Q: The target is a bacterial TNase-like domain-containing protein: MIGAVIMCLVVAASDADTVRCADGRRVRLAGISALERDGSCNSRPYCPAMRHKQAQPIAARLTLGRTIAFRVVGKSYDRDVGENKALRCALVQSGAAVEWPRYMRRYRLRGCGR

The starting binder is an antibody Fv: VH: EVQLVESGGGLIQPGGSLRLSCAASGFDIEYYQISWVRQAPGKGLEWVSVIAEFGVTSYADSVKGRFTISRDNSKNTLYLQMSSLRAEDTAVYYCARLDFSPIGYWGQGTMVTVSS VL: DIQMTQSPFTLSASVGDRVTITCRASQSIYNFLNWYQQKPGKAPKLLIYATSFLDSGVPSRFSGSESGTDFTLTISSLQPEDFATYYCQQLRILRYTFGQGTKVEIK

Predicted starting complex, target first:
Amino acid sequence: MIGAVIMCLVVAASDADTVRCADGRRVRLAGISALERDGSCNSRPYCPAMRHKQAQPIAARLTLGRTIAFRVVGKSYDRDVGENKALRCALVQSGAAVEWPRYMRRYRLRGCGR
Amino acid sequence: EVQLVESGGGLIQPGGSLRLSCAASGFDIEYYQISWVRQAPGKGLEWVSVIAEFGVTSYADSVKGRFTISRDNSKNTLYLQMSSLRAEDTAVYYCARLDFSPIGYWGQGTMVTVSS
Amino acid sequence: DIQMTQSPFTLSASVGDRVTITCRASQSIYNFLNWYQQKPGKAPKLLIYATSFLDSGVPSRFSGSESGTDFTLTISSLQPEDFATYYCQQLRILRYTFGQGTKVEIK
Repeated sequence: MIGAVIMCLVVAASDADTVRCADGRRVRLAGISALERDGSCNSRPYCPAMRHKQAQPIAARLTLGRTIAFRVVGKSYDRDVGENKALRCALVQSGAAVEWPRYMRRYRLRGCGR
Repeated sequence: EVQLVESGGGLIQPGGSLRLSCAASGFDIEYYQISWVRQAPGKGLEWVSVIAEFGVTSYADSVKGRFTISRDNSKNTLYLQMSSLRAEDTAVYYCARLDFSPIGYWGQGTMVTVSS
Repeated sequence: DIQMTQSPFTLSASVGDRVTITCRASQSIYNFLNWYQQKPGKAPKLLIYATSFLDSGVPSRFSGSESGTDFTLTISSLQPEDFATYYCQQLRILRYTFGQGTKVEIK
């Protein structure tokens, strides 16, 4: 349902760029990248310094137990790709994630600039 | 610094209409969930309404059909349009932002009195 | 709507006491529950979100837990500044209903 707004009741934050909703849906946050558990980065050269074990608890504090609206902008395997600027920018400002320019352009997202 | 400042409260007769404002500063209101919460004198908190990202809204059953939440992103201001006011709507009305921060933000409140 | 039944309505306690306040949800709300503190004439203050996460600057004597649809706020050793009214709020499905409140009074 690209273009739809979904309400995600967040029950898990598996890493800093993906949440799981109470209805079983998984949402990948649009336009950002976080390090994998093993420290790998698929978004080179746009990789955060913060390791998964530090980044995931930050994402959990921002998302767990909250209802978050996402605009679905794409699909990534079994996940909806969801846009929410306030959440994206909170994660970027914390250092848990970085903006990924290719996908920021692809989804026409506004940056976290001042 | 994040601030929320309510205004527009006052004395109104039953059946009347009133619009409350909540001026936000320190963040763009467009991107956050913001609620109206009220408290009748000597009583507990009652959630009234929320506006979420992308214009999603919700209302308590007690106000549905009579109150409308909205925002003007260019003025960074939240509104609550109240109509068909009743004595039981008498309360202090707060606006609050509670998402994407370890700190919940509340305004100071504005008093609405519905009385003959 | 999800109803939040808060108990007790009033609680008398002394400084140093362990205080327990309970909210029961009428249906599952997962961990989507906040606790607030309110002092007379003031706006409420967020204490706990997502059942057990302390908000910034909240003392560690406050804690939250759940068992099914029963949610508990605990103050491990009551301090003079903790005499206030406490509210739970459920946050499932954009219908953010509150419990009726618990007033904690000095004995």

Where do they meet?

A: Mainly along target strands spanning Val5 to Val11 and Gly65 to Arg71, and a helical patch around Ala86. Every structure and binding effect here is inferred by computation, not observed. Numbering is sequential along each chain; binder residues carry VH or VL, and all others are the target's.

Q: VH Phe54 rests against Val5, Ala69, Phe70 and Arg71. Suppose VH Phe54Gln were present. Would this become a poorer binder?

A: Yes, a far poorer one in prediction, with no reliable bound arrangement. Polar glutamine probably cannot replace a ring covering this largely hydrophobic patch.

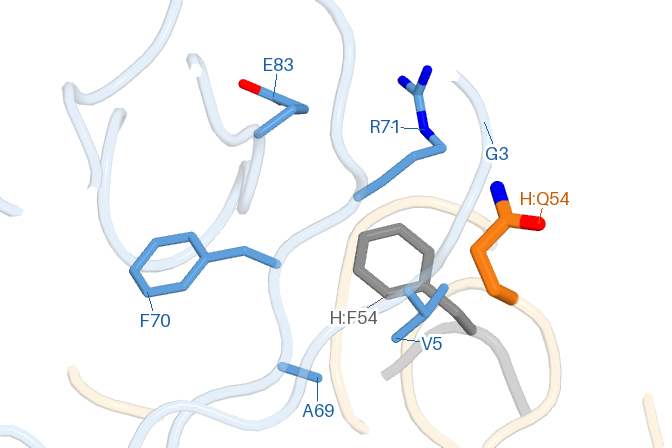
VH Phe54Gln, old side chain gray and new orange, with target residues including Val5, Ala69 and Phe70 in blue. Here and below, any dashes link polar atoms that lie close in one sampled model; the text follows the consensus of the predictions, so the two can differ.

Q: VL Ala50 grazes Leu64 and Gly65. Before I order VL Ala50Asn, does it hurt binding?

A: No, it's predicted to be essentially neutral, so the baseline stays. A backbone hydrogen bond to Arg61 appears, but the binder shifts and loses bonds to Arg66 and Thr67, perhaps cancelling the gain.

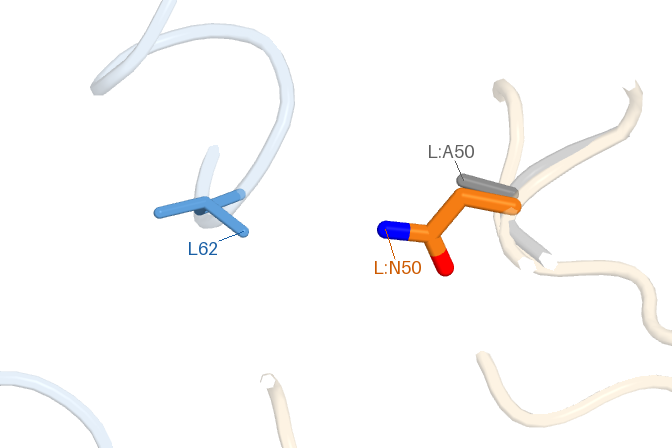
VL Ala50Asn near Leu62, with the old binder laid onto the new pose.

Q: VH Tyr32 touches Ala86, VH Gln33 hydrogen-bonds to Thr67's backbone, and VL Phe53 has no lasting contact. How would VH Tyr32Arg, VH Gln33Leu and VL Phe53Ser change the interaction?

A: They would greatly weaken it in the model, which finds no convincing fit. Leucine cannot make glutamine's side-chain bond, though any of the three could be responsible.

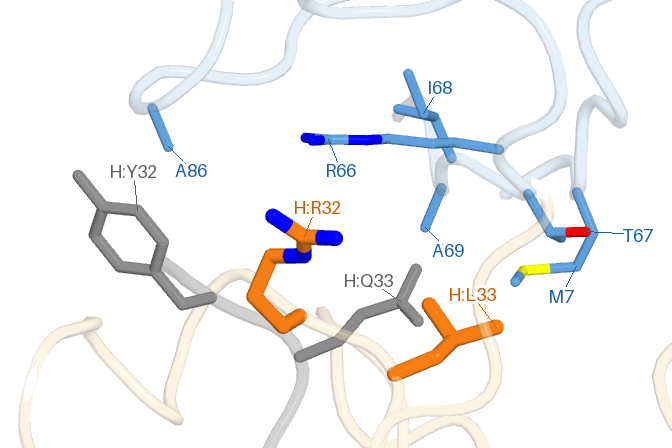
VH Gln33Leu and VH Tyr32Arg near Thr67 and Ala86.

Q: VH Val56 touches Met7, VL Arg92 touches Leu9, and VH Pro102 has no consistent partner. Would you expect VH Val56Leu, VH Pro102Leu and VL Arg92Ile to help engagement?

A: Yes, they are predicted to help, and all enter the baseline. VH Leu56 adds Val5, VH Leu102 reaches Arg66, and VL Ile92 keeps Leu9. Broader nonpolar packing may outweigh the lost bond between VH Ser101 and Arg66, but individual contributions are unresolved.

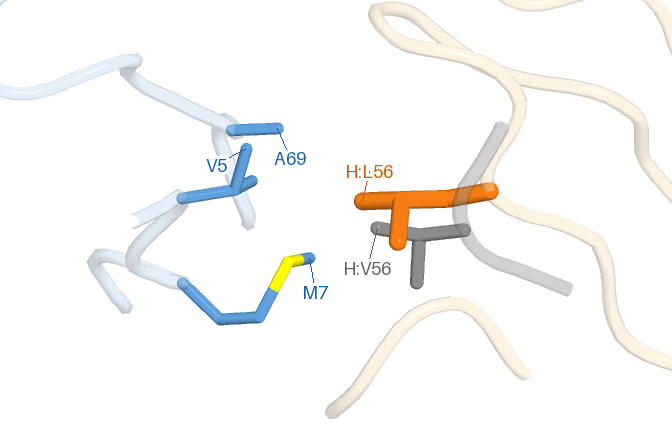
VH Val56Leu near Val5, Met7 and Ala69.

Q: VH Phe54 still covers the Val5 patch, and VH Leu102 meets Arg66. With VH Phe54Asp and VH Leu102Tyr, would the binder be poorer?

A: Yes, far poorer by prediction, with no dependable placement. Burying a charge on that patch is plausibly costly, although the bulkier tyrosine could contribute.

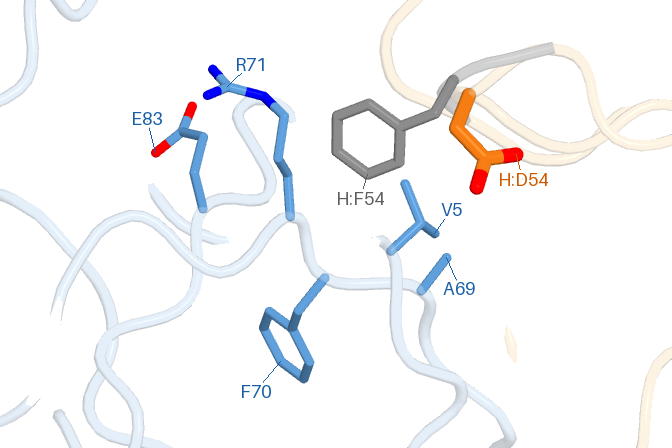
VH Phe54Asp laid onto the earlier pose, near Val5, Phe70 and Arg71.

Q: VL Phe32 contacts Leu9, Val10, Gly65 and Arg66; VL Tyr49 meets Arg61, and VL Leu94 meets Met7. Do VL Phe32Tyr, VL Tyr49Phe and VL Leu94Phe hurt?

A: Yes, predicted binding suffers severely, and no trustworthy complex emerges. Added bulk may crowd the strands, but this round cannot single out a cause.

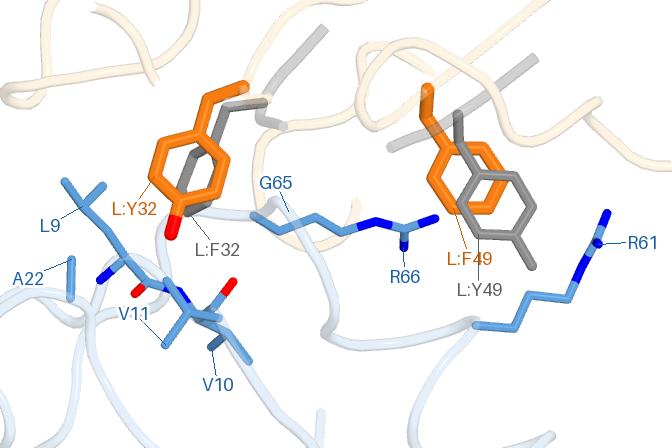
VL Phe32Tyr and VL Tyr49Phe near Leu9, Val10 and Arg61.

Q: VH Phe100 lies against Leu62, Arg66, Ala86, Leu87 and Ala90, while VL Leu91's backbone bonds to Thr67. How would VH Phe100Met with VL Leu91Asn change the interaction?

A: They are expected to strengthen it, and both carry forward. VH Met100 contacts Arg66, Ile68, Ala86 and Leu87. VL Asn91 keeps the Thr67 bond and adds one to Gly65's backbone, a possible benefit that this round alone cannot isolate.

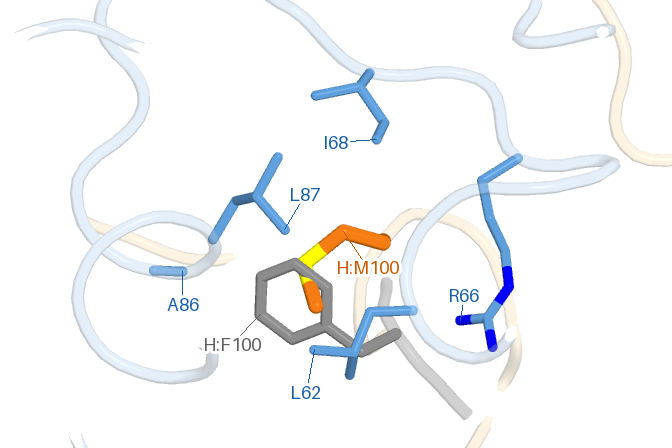
VH Phe100Met near Arg66, Ile68 and Leu87, with the old binder laid onto the new pose.

Q: VL Phe32 spans Leu9, Val10, Gly65 and Arg66. Would you expect VL Phe32Asp to help?

A: No, it should greatly hinder modelled engagement. Aspartate forms a salt bridge with Arg66 but abandons Leu9 and Val10, suggesting that nonpolar coverage matters more here than charge pairing.

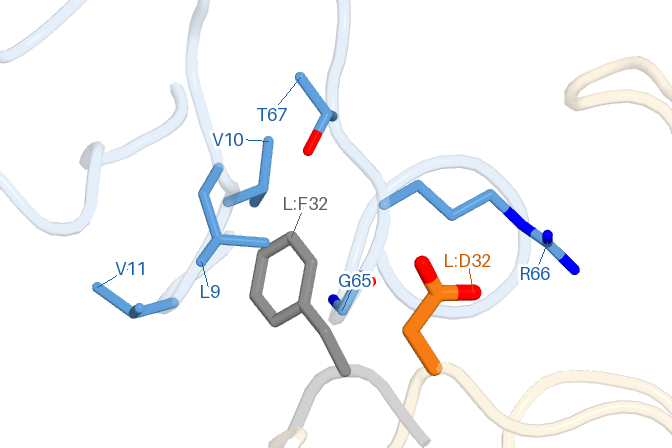
VL Phe32Asp near Leu9, Val10 and Arg66.

Q: Suppose VL Phe32Leu replaced that same ring. Would the binder be poorer?

A: Yes, a poorer one is predicted. Leucine retains Leu9 and Gly65 but loses Val10 and Arg66. As with aspartate, VH Gln33's bond to Thr67 disappears. The ring's breadth seems to matter alongside its hydrophobicity.

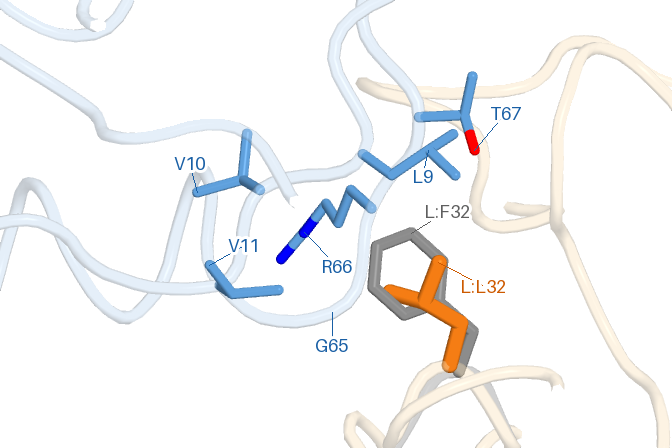
VL Phe32Leu near Leu9, Val10 and Gly65.

Q: VH Met100 touches Arg66, Ile68, Ala86 and Leu87. Before VH Met100Val goes on the order sheet, does it hurt?

A: No, the computed effect is about neutral, and methionine stays. Valine holds none of those contacts, but new VL packing against Leu64 and Thr67 may compensate.

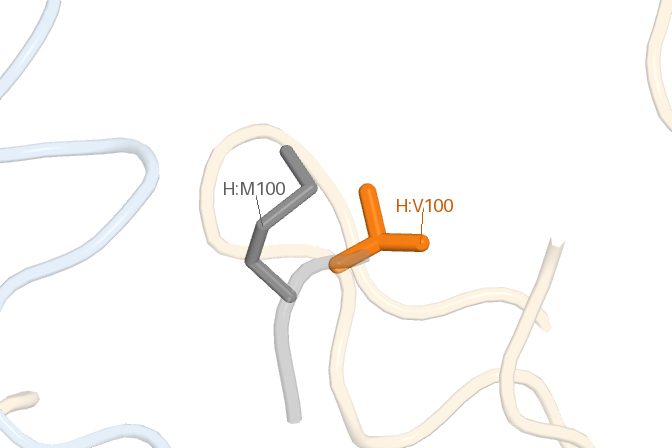
VH Met100Val, with the old binder laid onto the new pose and no target residue close enough to draw.

Q: VH Asp99's backbone bonds to Arg66, VL Tyr49 meets Arg61, and VL Ile93 touches Leu9 and bonds to Thr67. How would VH Asp99Tyr, VL Tyr49Thr and VL Ile93Met change binding?

A: They are predicted to weaken it. VH Tyr99 adds Leu62 and VL Met93 adds Met7, while VL Thr49 loses Arg61. That loss might outweigh the additions, though the effects are entangled.

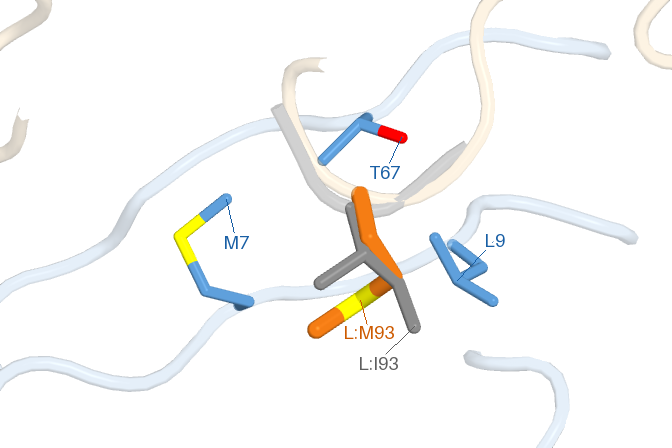
VL Ile93Met near Met7, Leu9 and Thr67.

Q: VH Ser101 sits against Thr67 and hydrogen-bonds to its backbone. Would VH Ser101Thr help engagement?

A: No, it is expected to hinder it. Threonine leaves Thr67 for Leu62 and Arg66, and VH Tyr31 loses its bond to Arg110. The extra methyl may fit poorly beside the strand.

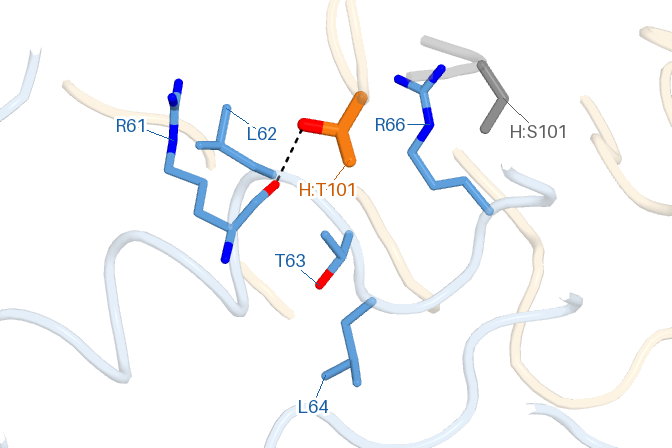
VH Ser101Thr near Leu62 and Arg66, with the old binder laid onto the new pose.

Q: VH Met100 still meets Arg66, Ile68, Ala86 and Leu87. Would the reversion VH Met100Phe make a poorer binder?

A: No, a better one in prediction, and it becomes the baseline. Phenylalanine touches the same residues, perhaps filling the space more snugly, although bonds to Arg110 and Thr67 lapse elsewhere. This points to VL Leu91Asn as the source of the earlier paired gain.

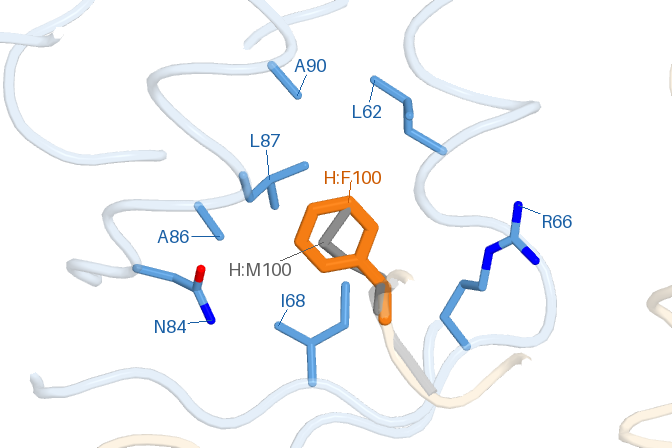
VH Met100Phe near Arg66, Ile68, Ala86 and Leu87.

Q: VH Ser101 still bonds to Thr67, while VH Ile103 and VL Asn31 lack regular contacts. Do VH Ser101Gly, VH Ile103Phe and VL Asn31Ile hurt?

A: No, they actually help predicted binding and are kept. VH Gly101 and VL Ile31 only brush the target, and VH Phe103 has no stable contact. However, VH Phe100 gains a backbone-to-backbone bond with Thr67, and VH Glu53 bonds to Ala69's backbone. Glycine might let the loop settle closer, but no substitution is isolated.

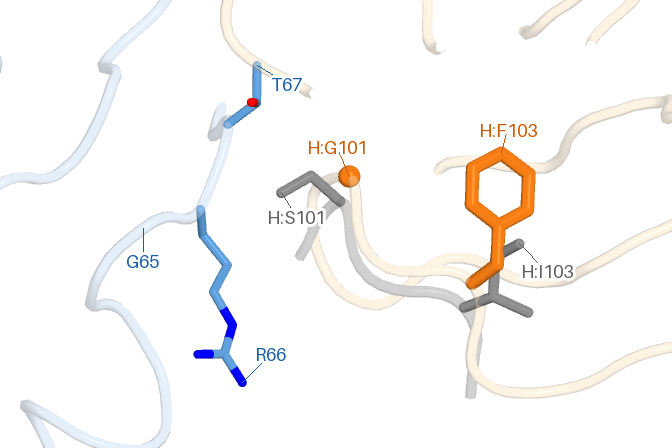
VH Ser101Gly and VH Ile103Phe near Gly65, Arg66 and Thr67.

Q: VL Tyr96 touches Thr67; VH Ser58 and VL Ile93 currently have no persistent partner. How would VH Ser58Asn, VL Ile93Asn and VL Tyr96Phe change the interaction?

A: They likely wouldn't, by prediction, so the baseline stands. VL Phe96 loses Thr67, and VL Asn93 merely skims Leu9 and Thr67. Contacts regained elsewhere with Arg110 and Met7 may balance the loss.

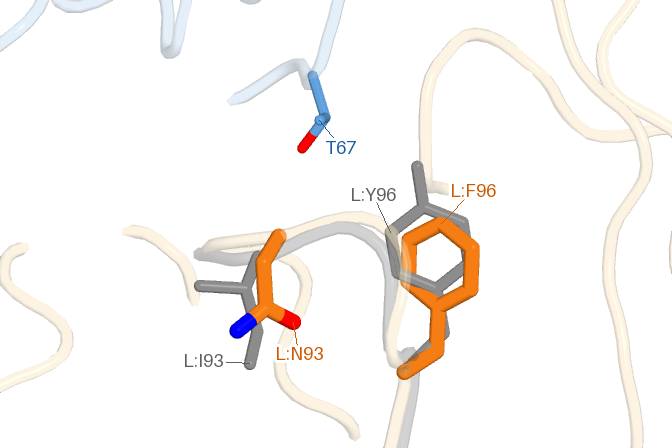
VL Tyr96Phe and VL Ile93Asn near Thr67.

Q: VL Ile31 grazes Val10, Leu64 and Gly65, VL Tyr49 now meets Arg66, and VL Asn91 bonds to Gly65 and Thr67. Would VL Ile31Met, VL Tyr49Glu and VL Asn91Ser help?

A: No, modelled engagement falls sharply, leaving no credible docking. Serine may be too short for asparagine's bonds, and glutamate may miss the ring's packing, but the blame cannot be divided.

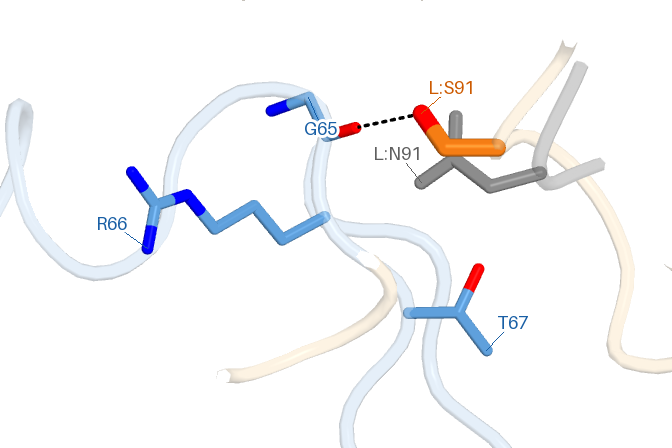
VL Asn91Ser near Gly65, Arg66 and Thr67.

Q: VH Phe100 contacts Arg66, Ile68, Asn84, Ala86 and Leu87, and bonds to Thr67. Suppose VH Phe100Val were present. Would the binder be poorer?

A: Yes, far poorer as computed. Valine keeps Ile68 and makes a backbone bond to Arg66, but loses the helical patch, and bonds to Thr67 and Ala69 vanish. Valine roughly matched methionine in an earlier baseline, so the advantage probably lies in the ring.

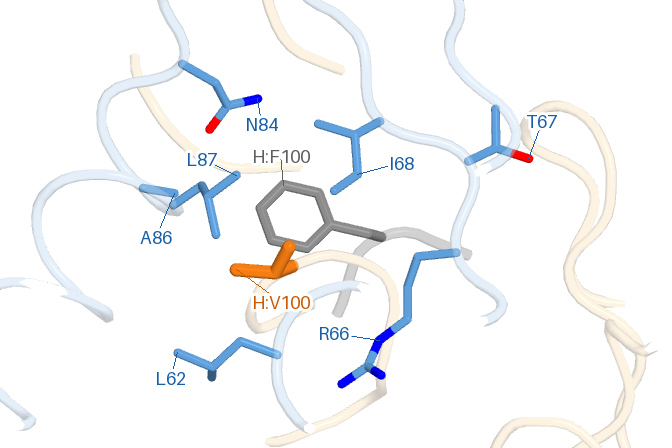
VH Phe100Val near Arg66, Ile68, Ala86 and Leu87.

Q: VH Ser58 makes no sustained contact. Before I order VH Ser58Asn alone, does it hurt?

A: No, it's predicted to be essentially neutral and is not kept. Asparagine finds no partner either, which probably explains the result, although VL Tyr96 slips off Thr67.

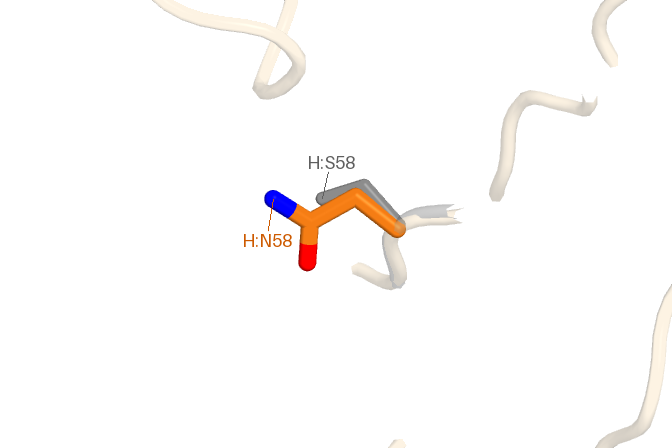
VH Ser58Asn, with no target residue close enough to draw.

Q: Which design is best overall?

A: The baseline carrying VH Val56Leu, VH Ser101Gly, VH Pro102Leu, VH Ile103Phe, VL Asn31Ile, VL Leu91Asn and VL Arg92Ile. Its interface is confidently modelled, and it is predicted to bind far better than the start: VH: EVQLVESGGGLIQPGGSLRLSCAASGFDIEYYQISWVRQAPGKGLEWVSVIAEFGLTSYADSVKGRFTISRDNSKNTLYLQMSSLRAEDTAVYYCARLDFGLFGYWGQGTMVTVSS VL: DIQMTQSPFTLSASVGDRVTITCRASQSIYIFLNWYQQKPGKAPKLLIYATSFLDSGVPSRFSGSESGTDFTLTISSLQPEDFATYYCQQNIILRYTFGQGTKVEIK

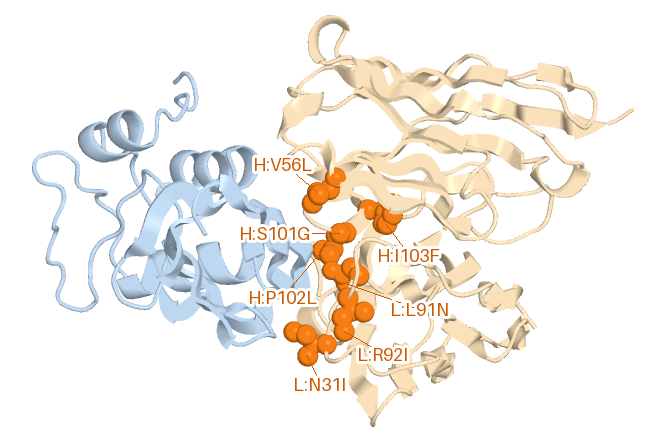
The final complex, target pale blue and binder pale orange, with side chains that differ from the start as orange spheres.

Q: What does this target want from a binder?

A: The predictions favor three phenylalanine anchors: VH Phe54 over Val5, Ala69 and Phe70; VH Phe100 between Ile68 and the Ala86 helix; and VL Phe32 across Leu9 to Val11. They also favor hydrogen bonds to the strand backbone from Gly65 to Ala69, supplied by VL Asn91, VH Gln33, VH Glu53 and the main chain of VH Phe100. Nonpolar VH Leu56 and VH Leu102, tiny VH Gly101 and aromatic VL Tyr49 have support only from grouped substitutions.

They argue against polar or smaller replacements for the anchors, even one offering a salt bridge, and against branched threonine at VH position 101.